Side-chain changes in a minibinder against an Alteromonas DUF2750 protein

The target was a DUF2750 domain-containing protein from Alteromonas, and the sequence used may be just one domain of it. The site lay on its N-terminal tail and first helices, together with a stretch near the C-terminus.

Target sequence: MALTLTDTLAQEWMTLDAETRQQGFFDYLSSTLCVWGLKGDDGWVMLEQQDSVFLPLWSHEILAQMWAQQHHASTTPERISLHEFRTAWLPGLIQNGVGVVVSPSDKHEDAITMSAQEVMDELG

Starting binder, 86 residues: MSEELREKLVVYVKPEELVRKLLAALEAYENGSITIRPRRSRRTGRVFVFIMVYSEETGEIYALRHFKFDNEEEAREFVEELRRRL

The two are predicted to dock like this:
């Protein structure tokens, strides 16, 4: 059963601290069985910090959409099933040294990054 | 909830007040469901308790609450008390 967030709850979610968003992201995966990224014309949105690259991911489409609108990205939310994420995405991210930014908000300094191996371990 | 109330993630909330609010949310939804999920952060060792009221029919989430505990025993007691009242 795909669970949806209302606009109000999504807005409240974006104001939570990063650790709470991280833990909630993983908690919701047991119910949603997917993650959401942002896809543009030439590929997926990535964030860069000090020569490291991170894939931003959200538990719900509306959170990804809200982030995209706030950062003026010309992108759309794109669903990645948990099965595909575990079996294809995470191994590829590990091989390429690409991490994950878990449920970013408009407070960039607040975001938690994880290595792809750490994400794989959390999904255990 | 106002922005001032969001910082209550580190403030203890009385279980009976939370239960009353959750029961009211459940009564507003015919056949609504509630989940209570403790989760330990590998990053900090804290236990987060996520509480959700949602519709099994539509999948819409009606209410979300969360609490942080530095002590696993306190988190366990909170969850047990909450479940006892629901």
């Amino acid at each position: 059963m795909a669970l949806t967030l209302t606009d109000t709850l999504a807005q409240e979610w974006m104001t939570l601290d990063a650790e709470t968003r991280q833990q909630g992201f993983f908690d919701y995966l047991s119910s949603t069985l997917c993650v959401w990224g942002l896809k543009g014309d030439d590929g997926w949105v990535m964030l860069e910090q000090q020569d490291s690259v991170f894939l931003p991911l959200w538990s719900h489409e509306i959170l990804a959409q809200m982030w995209a609108q706030q950062h003026h990205a010309s992108t759309t939310p794109e669903r990645i099933s948990l099965h595909e994420f575990r079996t294809a995405w995470l191994p590829g991210l590990i091989q390429n040294g690409v991490g994950v930014v878990v449920s970013p908000s408009d407070k960039h300094e607040d975001a938690i990054t994880m290595s792809a191996q750490e994400v794989m371990d959390e999904l255990g | 909830m106002s922005e001032e109330l969001r910082e209550k993630l580190v403030v203890y909330v009385k279980p009976e007040e939370l239960v009353r609010k959750l029961l009211a949310a459940l009564e507003a939804y015919e056949n609504g469901s509630i989940t209570i999920r403790p989760r330990r952060s590998r990053r900090t060792g804290r236990v987060f308790v996520f509480i959700m009221v949602y519709s099994e029919e539509t999948g819409e989430i009606y209410a979300l609450r969360h609490f942080k505990f530095d002590n696993e025993e306190e988190a366990r007691e909170f969850v047990e008390e909450l479940r006892r009242r629901l």

All structures, and every gain or loss in binding, were computed predictions that no experiment checked. The starting binder could not be placed reliably on the target. Each variant was built on the best design so far and compared with it, and all changes were in the binder.

1. The first variant was Glu3→Arg/Ser41→Asn, in a loop and the second strand respectively, where neither residue had a known target partner. The pair was predicted to be deleterious and was dropped. The binding mode stayed undefined, so contacts offered no explanation.

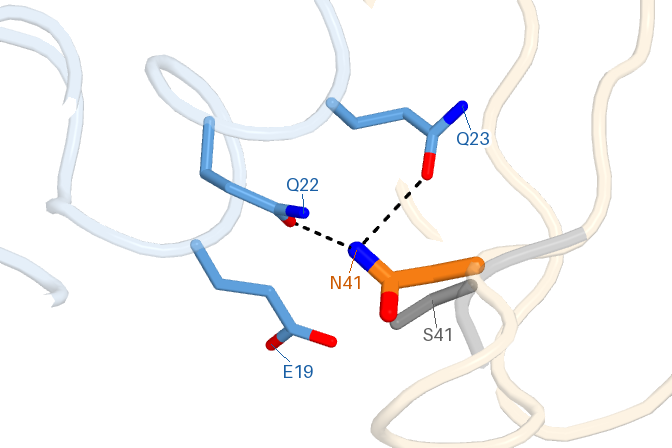
Binder Ser41→Asn with target Glu19, Gln22 and Gln23, showing the old side chain in gray, the new one in orange and target residues in blue. Only one of the repeated predictions is pictured each time, with dashes for its possible hydrogen bonds; some don't hold up in repeat predictions, and the text doesn't count them.

2. Arg39→Asn/Arg40→Tyr replaced adjacent arginines in the second strand, neither with assignable contacts. The modelled interface deteriorated, and the starting design stayed. Removing positive charge may have been unhelpful against an acidic target, but without a dependable complex that was only a guess.

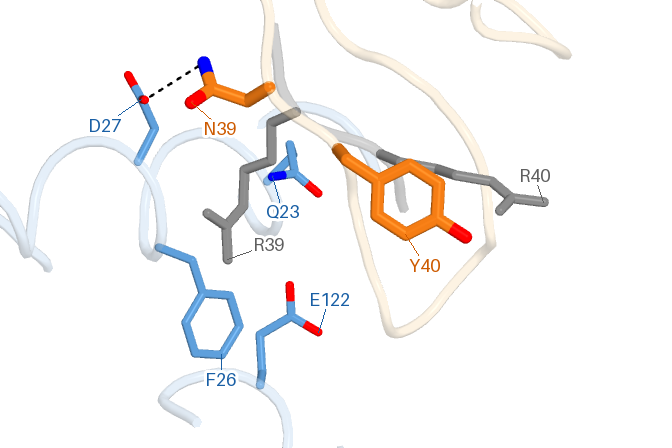
Binder Arg39→Asn/Arg40→Tyr with target Gln23, Phe26, Asp27 and Glu122.

3. Arg6→Asn/Arg43→Tyr/Glu60→His removed charged side chains from the first strand and two loop positions, all without established partners. The set was predicted to be neutral and was not kept. The binder still had no settled position on the target.

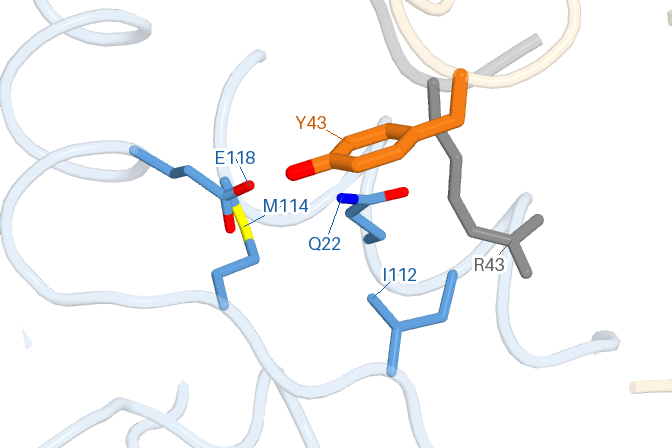
Binder Arg43→Tyr with target Gln22, Ile112, Met114 and Glu118.

4. Glu4→Leu/Leu9→Asp/Met52→Tyr altered two loop residues and one in the third strand, whose contacts were likewise unknown. The modelled interface improved, and this became the best design so far, now with a defined binding mode. Binder Tyr52 rested against target Leu3 and Tyr28 and hydrogen-bonded to target Asp27, while binder Leu4 and Asp9 made no lasting contact. Tyrosine plausibly suited this spot by offering a ring to the hydrophobic residues and a hydroxyl to the acid, though the loop changes could have helped indirectly.

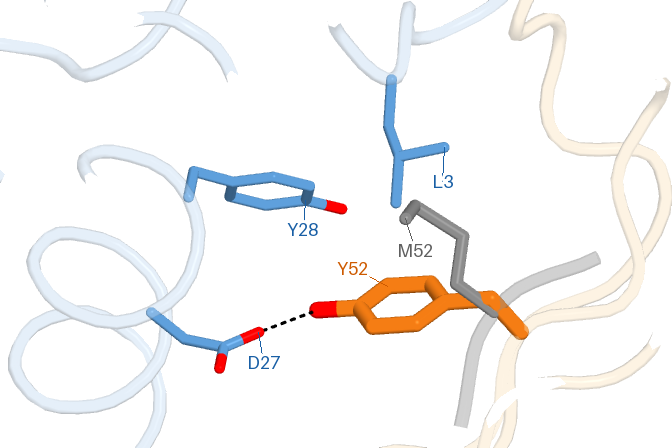
Binder Met52→Tyr with target Leu3, Asp27 and Tyr28.

5. Next came Ser41→Asp/Phe50→Tyr/Glu56→His. Ser41 had hydrogen-bonded to target Glu19 and Gln23, Phe50 in the third strand had lain over target Thr20, Gln23 and Gly24, and loop residue Glu56 had grazed target Met1. The combination was predicted to be strongly deleterious and was discarded. No reliable complex remained. Aspartate may have repelled target Glu19, and the added hydroxyl may not have fitted where the ring met the target helix.

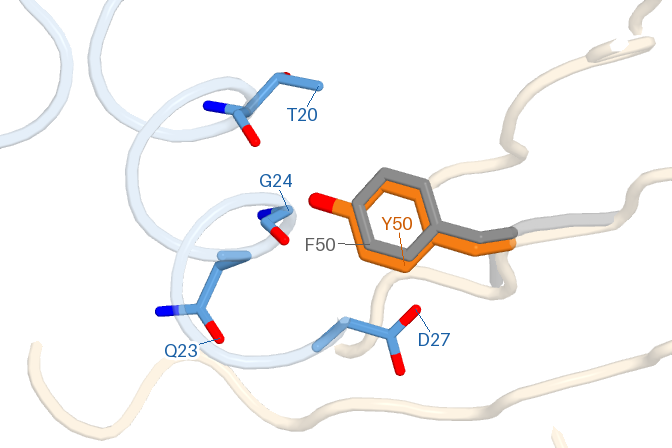
Binder Phe50→Tyr, laid onto the earlier design's pose, with target Thr20, Gln23, Gly24 and Asp27.

6. Arg39→Phe/Ser41→His put rings into the second strand. Arg39 had hydrogen-bonded to target Gln23, leaned on target Phe26 and Asp27, and formed a salt bridge with target Glu122, while Ser41 had bonded to target Glu19 and Gln23. The modelled interface deteriorated sharply, and the variant was dropped. Its placement became uncertain, perhaps because phenylalanine could supply neither of arginine's polar interactions, or because histidine crowded the space serine had occupied.

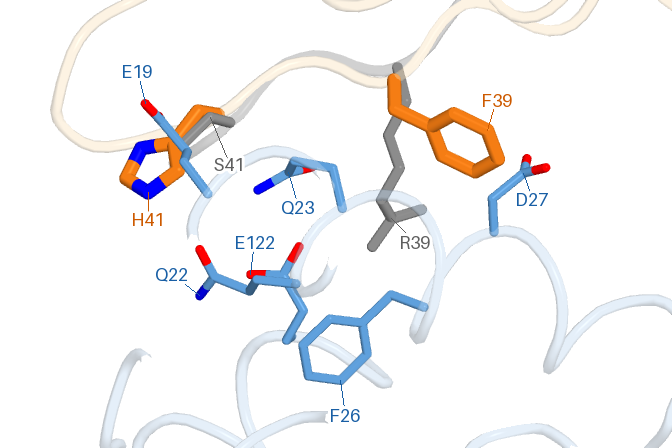
Binder Arg39→Phe/Ser41→His, laid onto the earlier design's pose, with target Glu19, Gln23, Phe26, Asp27 and Glu122.

7. In Leu5→Phe/Phe48→Leu/Lys68→Tyr, the first-strand Leu5 had no consistent partner. Phe48 in the third strand had covered target Glu19, Thr20 and Gln23, and Lys68 in the fourth had paired with target Asp17. These changes were predicted to be highly deleterious and were not retained. The complex lost definition, possibly because a broad, flat contact and a salt bridge were given up together.

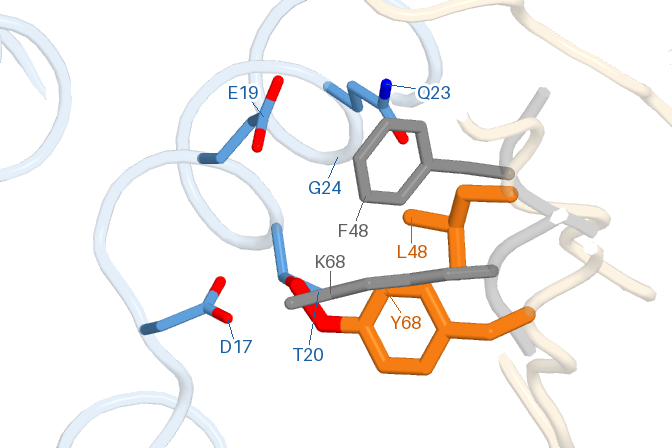
Binder Phe48→Leu/Lys68→Tyr with target Asp17, Glu19, Thr20, Gln23 and Gly24.

8. Arg37→Trp/Gly59→Val/Lys68→Gln involved widely separated contacts. Arg37 in the second strand had made a salt bridge to target Asp27 and a hydrogen bond to target Ser30, loop residue Gly59 had bonded backbone to backbone with target Thr4, and Lys68 had paired with target Asp17. A large deterioration of the modelled interface ruled the variant out. No contacts could be assigned with confidence. Neutral replacements could not keep the salt bridges, and branched valine may have strained the loop.

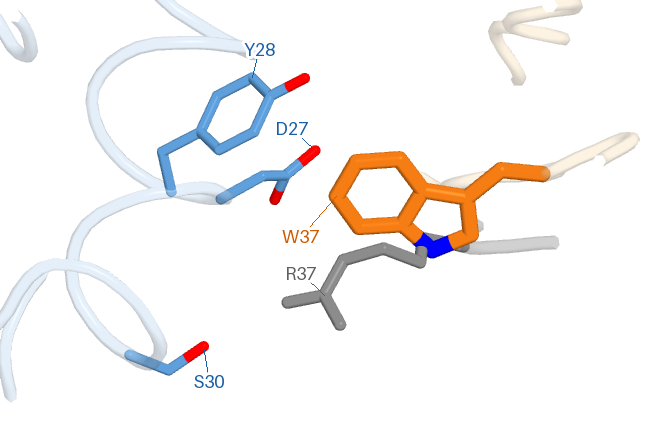
Binder Arg37→Trp with target Asp27, Tyr28 and Ser30.

9. Arg42→Lys/Glu57→Gly/Ile61→Val changed three loop residues. Arg42 had engaged target Glu122 and the backbone of target Asp121, and Glu57 had brushed target Met1. Ile61 had nestled among target Leu3, Thr4, Leu9 and Tyr28, with a backbone bond to that threonine. The variant was predicted to be neutral and was not adopted. Lys42 kept only the backbone bond, Gly57 had no regular partner, and Val61 kept its backbone bond while trading target Tyr28 for target Leu5. Binder Ser41 also lost its bond to target Glu19, and Arg37 some contact with target Asp27. Apparently these losses were tolerable, with valine preserving isoleucine's branched, hydrophobic character.

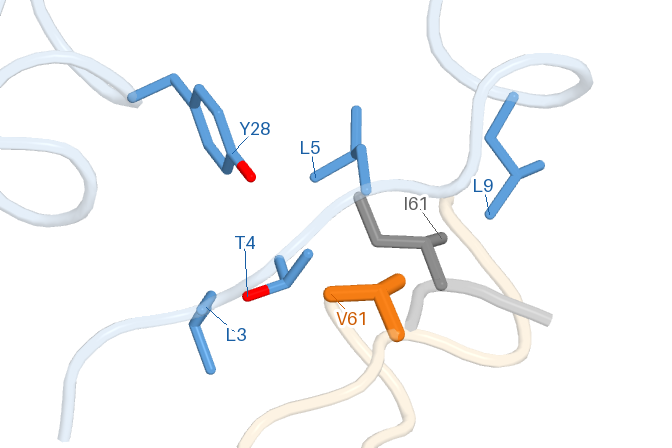
Binder Ile61→Val with target Leu3, Thr4, Leu5, Leu9 and Tyr28.

10. Pro38→Arg/Ser41→Asn lay in the second strand, where Pro38 had no persistent target contact and Ser41 had bonded to target Glu19 and Gln23. The pair was predicted to be beneficial and became the best design so far. Arg38 found no steady partner, and Asn41 kept the bond to target Glu19 but only rested against target Gln23. Binder Arg42 lost target Glu122, and Phe50 lost target Thr20, so the contacts did not explain the gain. Replacing proline may have regularized the strand, especially as Asn41 had also appeared in the deleterious variant 1, albeit in another background.

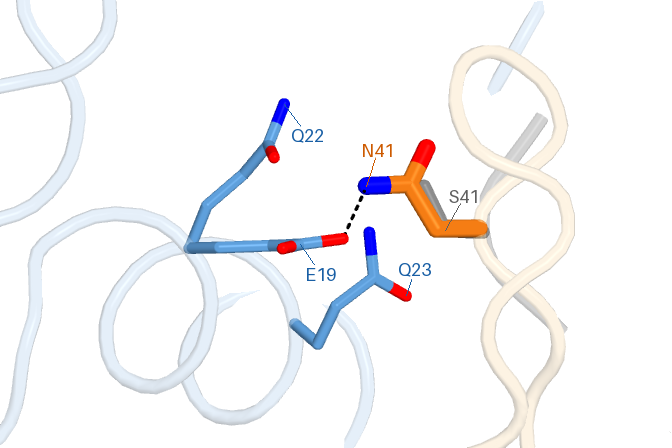
Binder Ser41→Asn with target Glu19, Gln22 and Gln23.

11. Arg46→Asn/Phe50→His altered the third strand. Arg46 had formed a salt bridge with target Glu19, and Phe50 now lay across target Gln23, Gly24 and Asp27. The modelled interface deteriorated greatly, and the variant was set aside. Asn46 still hydrogen-bonded to target Glu19, while His50 touched target Gln23 and bonded to target Asp27 but left target Gly24. Elsewhere, binder His66 reached target Trp13, Lys68 paired with target Glu19, and Arg39 lost target Asp27. The new interactions seemingly could not make up for Arg46's charge, Phe50's nonpolar face, or both.

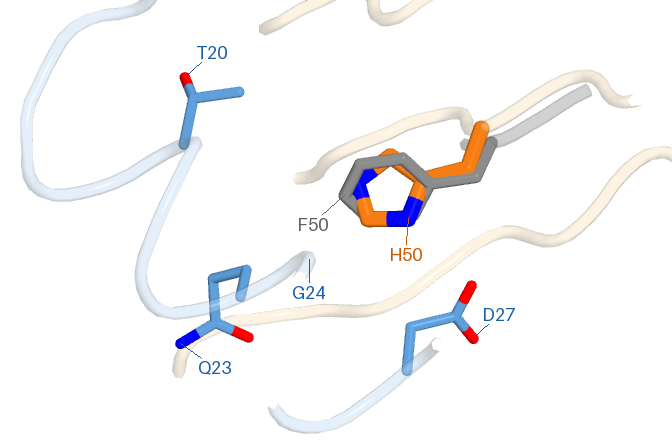
Binder Phe50→His with target Thr20, Gln23, Gly24 and Asp27.

12. With Arg37→Gln/Arg40→Pro/Arg43→Lys, three arginines were exchanged. Arg37 had held target Asp27 and Ser30, whereas Arg40 and Arg43 had only skimmed target Gln23 and Ile112, respectively. The prediction was strongly deleterious, and the changes were abandoned. The binder no longer docked convincingly. Besides the lost charge at position 37, proline may have disrupted the second strand, since it has no backbone NH to donate.

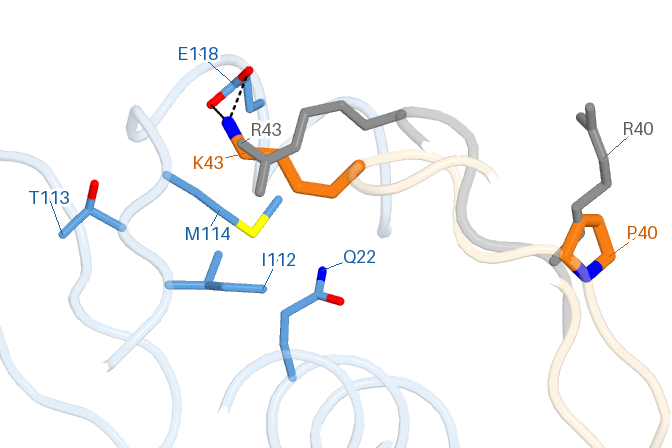
Binder Arg43→Lys/Arg40→Pro with target Gln22, Ile112, Thr113, Met114 and Glu118.

13. Arg37→Phe/Leu64→His/Lys68→His replaced the partners of target Asp27 and Ser30 (Arg37), target Trp13 (Leu64, in the fourth strand) and target Asp17 (Lys68). The modelled interface deteriorated severely, so nothing was carried forward. The binding mode became unclear. Histidine is mostly uncharged at neutral pH yet polar, so it was probably a poor substitute for both lysine and leucine, and phenylalanine could not pair with an acid.

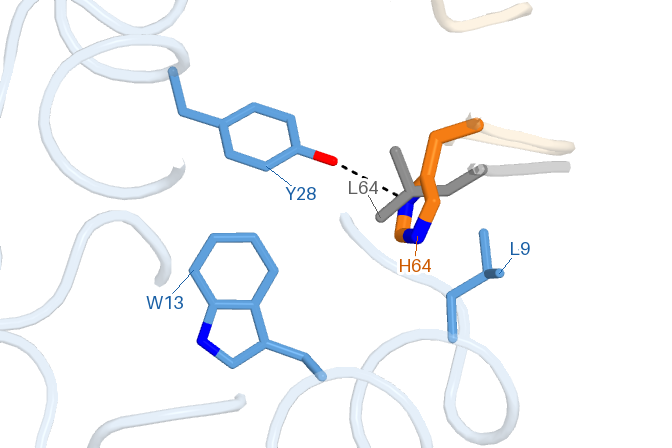
Binder Leu64→His with target Leu9, Trp13 and Tyr28.

14. Glu60→Leu/Ile61→Leu changed the loop beside the target's tail. Glu60 had touched target Thr6, and Ile61 had fitted among target Leu3, Thr4, Leu9 and Tyr28 while bonding to the tail's backbone. This pair was predicted to be markedly deleterious and was rejected. It gave no trustworthy complex. Given that valine was tolerated in variant 9, position 61 may need branching next to the backbone, which leucine lacks, although the loss of Glu60 could equally have been responsible.

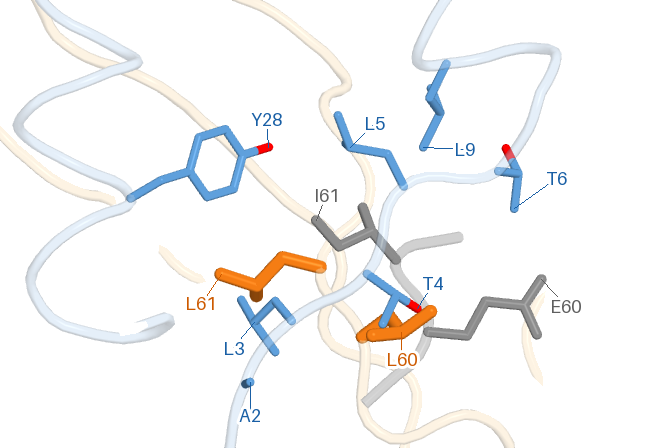
Binder Ile61→Leu/Glu60→Leu, laid onto the earlier design's pose, with target Leu3, Thr4, Thr6, Leu9 and Tyr28.

15. Arg37→Glu/Leu64→Phe reversed the charge that had faced target Asp27 and enlarged the side chain that had met target Trp13. The modelled interface deteriorated steeply, and the best design so far stood. The variant could not be positioned reliably. Repulsion between glutamate and target Asp27 was a likely cause, and phenylalanine may also have been too bulky beside the tryptophan.

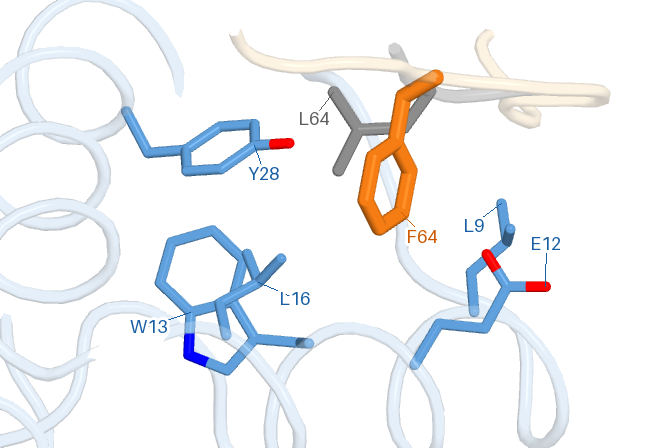
Binder Leu64→Phe with target Leu9, Glu12, Trp13, Leu16 and Tyr28.

16. Arg37→Lys/Phe48→Leu/Gly59→Ala affected the link to target Asp27 and Ser30, the ring over target Glu19, Thr20 and Gln23, and the backbone bond to target Thr4, in that order. Together they were predicted to be very deleterious and were dropped. No stable placement emerged even though the charge was preserved. Arginine's forked hydrogen-bonding group, the aromatic ring or glycine's backbone freedom may each have mattered, but this variant could not separate them.

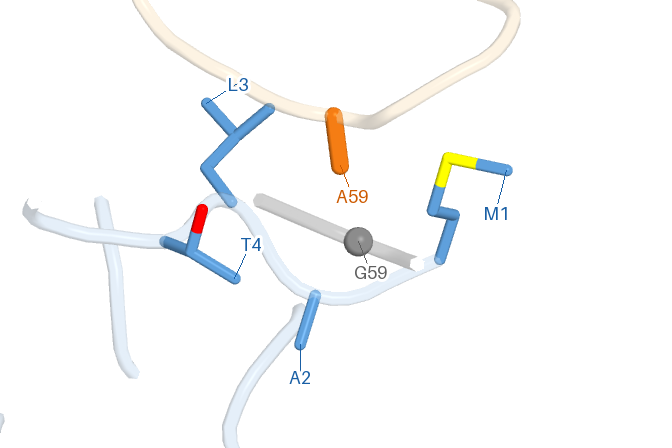
Binder Gly59→Ala with target Met1, Ala2, Leu3 and Thr4.

17. In Arg43→Leu/Arg46→Glu/Ala63→Ser, Arg43 had lightly touched target Ile112, Arg46 had paired with target Glu19, and Ala63 in the fourth strand had no regular contact. The modelled interface deteriorated badly, and the variant was discarded. The complex was left unresolved. Glu46 would have set one acid against another, which, together with variant 11, suggested a preference for positive charge there.

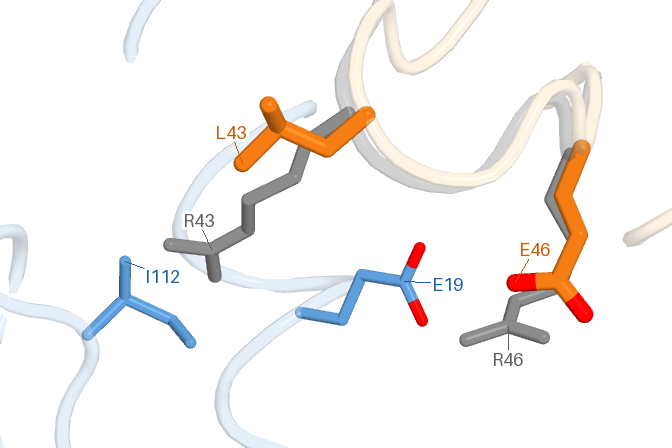
Binder Arg46→Glu/Arg43→Leu with target Glu19 and Ile112.

18. Lys21→Glu/Tyr54→Phe/His66→Ile spanned the first helix and the third and fourth strands. Lys21 had no sustained target contact, Tyr54 had rested on target Leu3, and His66 had lain against target Leu16 and Thr20. The set was predicted to be beneficial and became the best design so far. Glu21 made no lasting contact, Phe54 stayed on target Leu3, and Ile66 met target Trp13 and Thr20. Elsewhere, binder Glu7 reached target Thr20, Arg42 regained its salt bridge to target Glu122, and Arg43 bonded to the backbone of target Thr113. Less polar side chains probably suited these hydrophobic surfaces, though no change was tested alone.

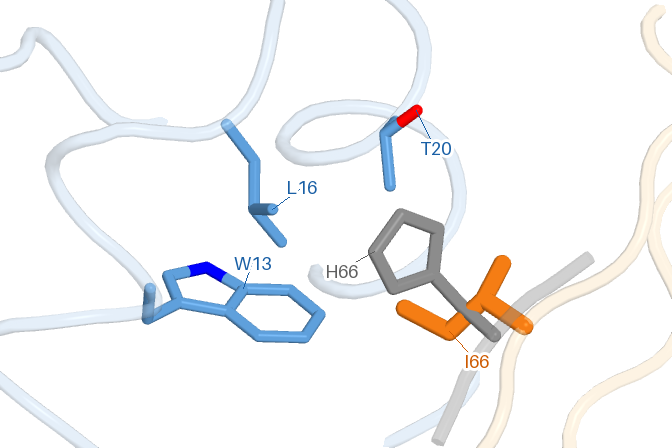
Binder His66→Ile with target Trp13, Leu16 and Thr20.

19. Phe48→Gln/Phe50→Tyr/Glu57→Pro altered the two rings that together had covered target Glu19, Thr20, Gln23, Gly24 and Asp27, plus a loop residue that had grazed target Met1. The variant was predicted to be strongly deleterious and was not kept. Its binding mode was indeterminate. As in variants 5 and 11, added polarity on this face may have been costly, and proline could also have distorted the loop.

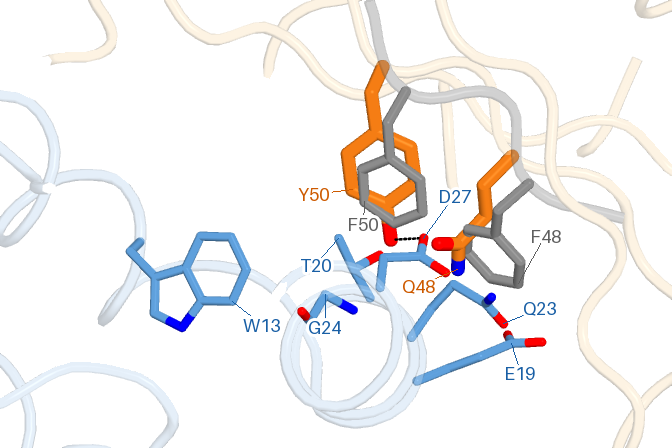
Binder Phe50→Tyr/Phe48→Gln with target Glu19, Thr20, Gln23, Gly24 and Asp27.

The best design overall was variant 18, which combined the changes from variants 4, 10 and 18. Its predicted interface was well defined and far better than that of the starting design.

Final binder: MSELLREKDVVYVKPEELVRELLAALEAYENGSITIRRRRNRRTGRVFVFIYVFSEETGEIYALRIFKFDNEEEAREFVEELRRRL

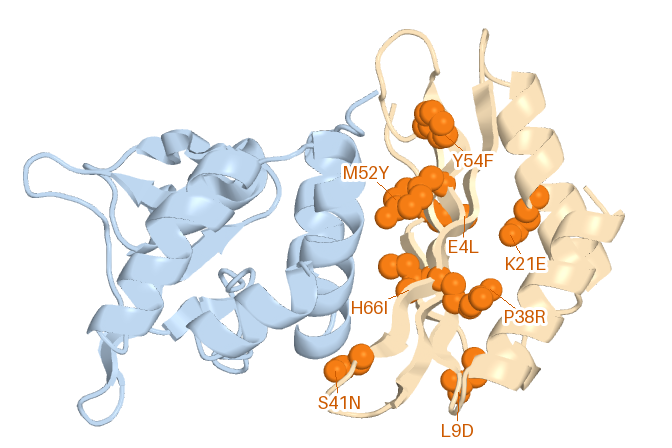
The whole final complex, with the target in pale blue, the binder in pale orange and side chains that differ from the start as orange spheres.

Because changes always came in groups, the preferences at single positions were inferences. The predictions favored a nonpolar face against the target's early helices and tail: binder Phe48 and Phe50 over the helix around target Gln23, Tyr52 and Phe54 on target Leu3, and Leu64 and Ile66 at target Trp13, which binder Leu5 also touched in the final model. Tyr52 added a hydrogen bond to target Asp27. Along the tail, they favored glycine at binder position 59 and isoleucine or valine at 61, both bonding to the backbone of target Thr4.

Around that face, the predictions favored positive side chains opposite the target's acids: binder Arg37 at target Asp27, Arg46 at target Glu19, Lys68 at target Asp17, Arg39 and Arg42 at target Glu122, and Arg43 at target Glu118. A small, neutral hydrogen-bond donor suited binder position 41. They disfavored variants with acids at binder positions 37, 41 or 46, any tested replacement of Arg37, Phe48, Phe50, Leu64 or Lys68, or a side chain added at Gly59.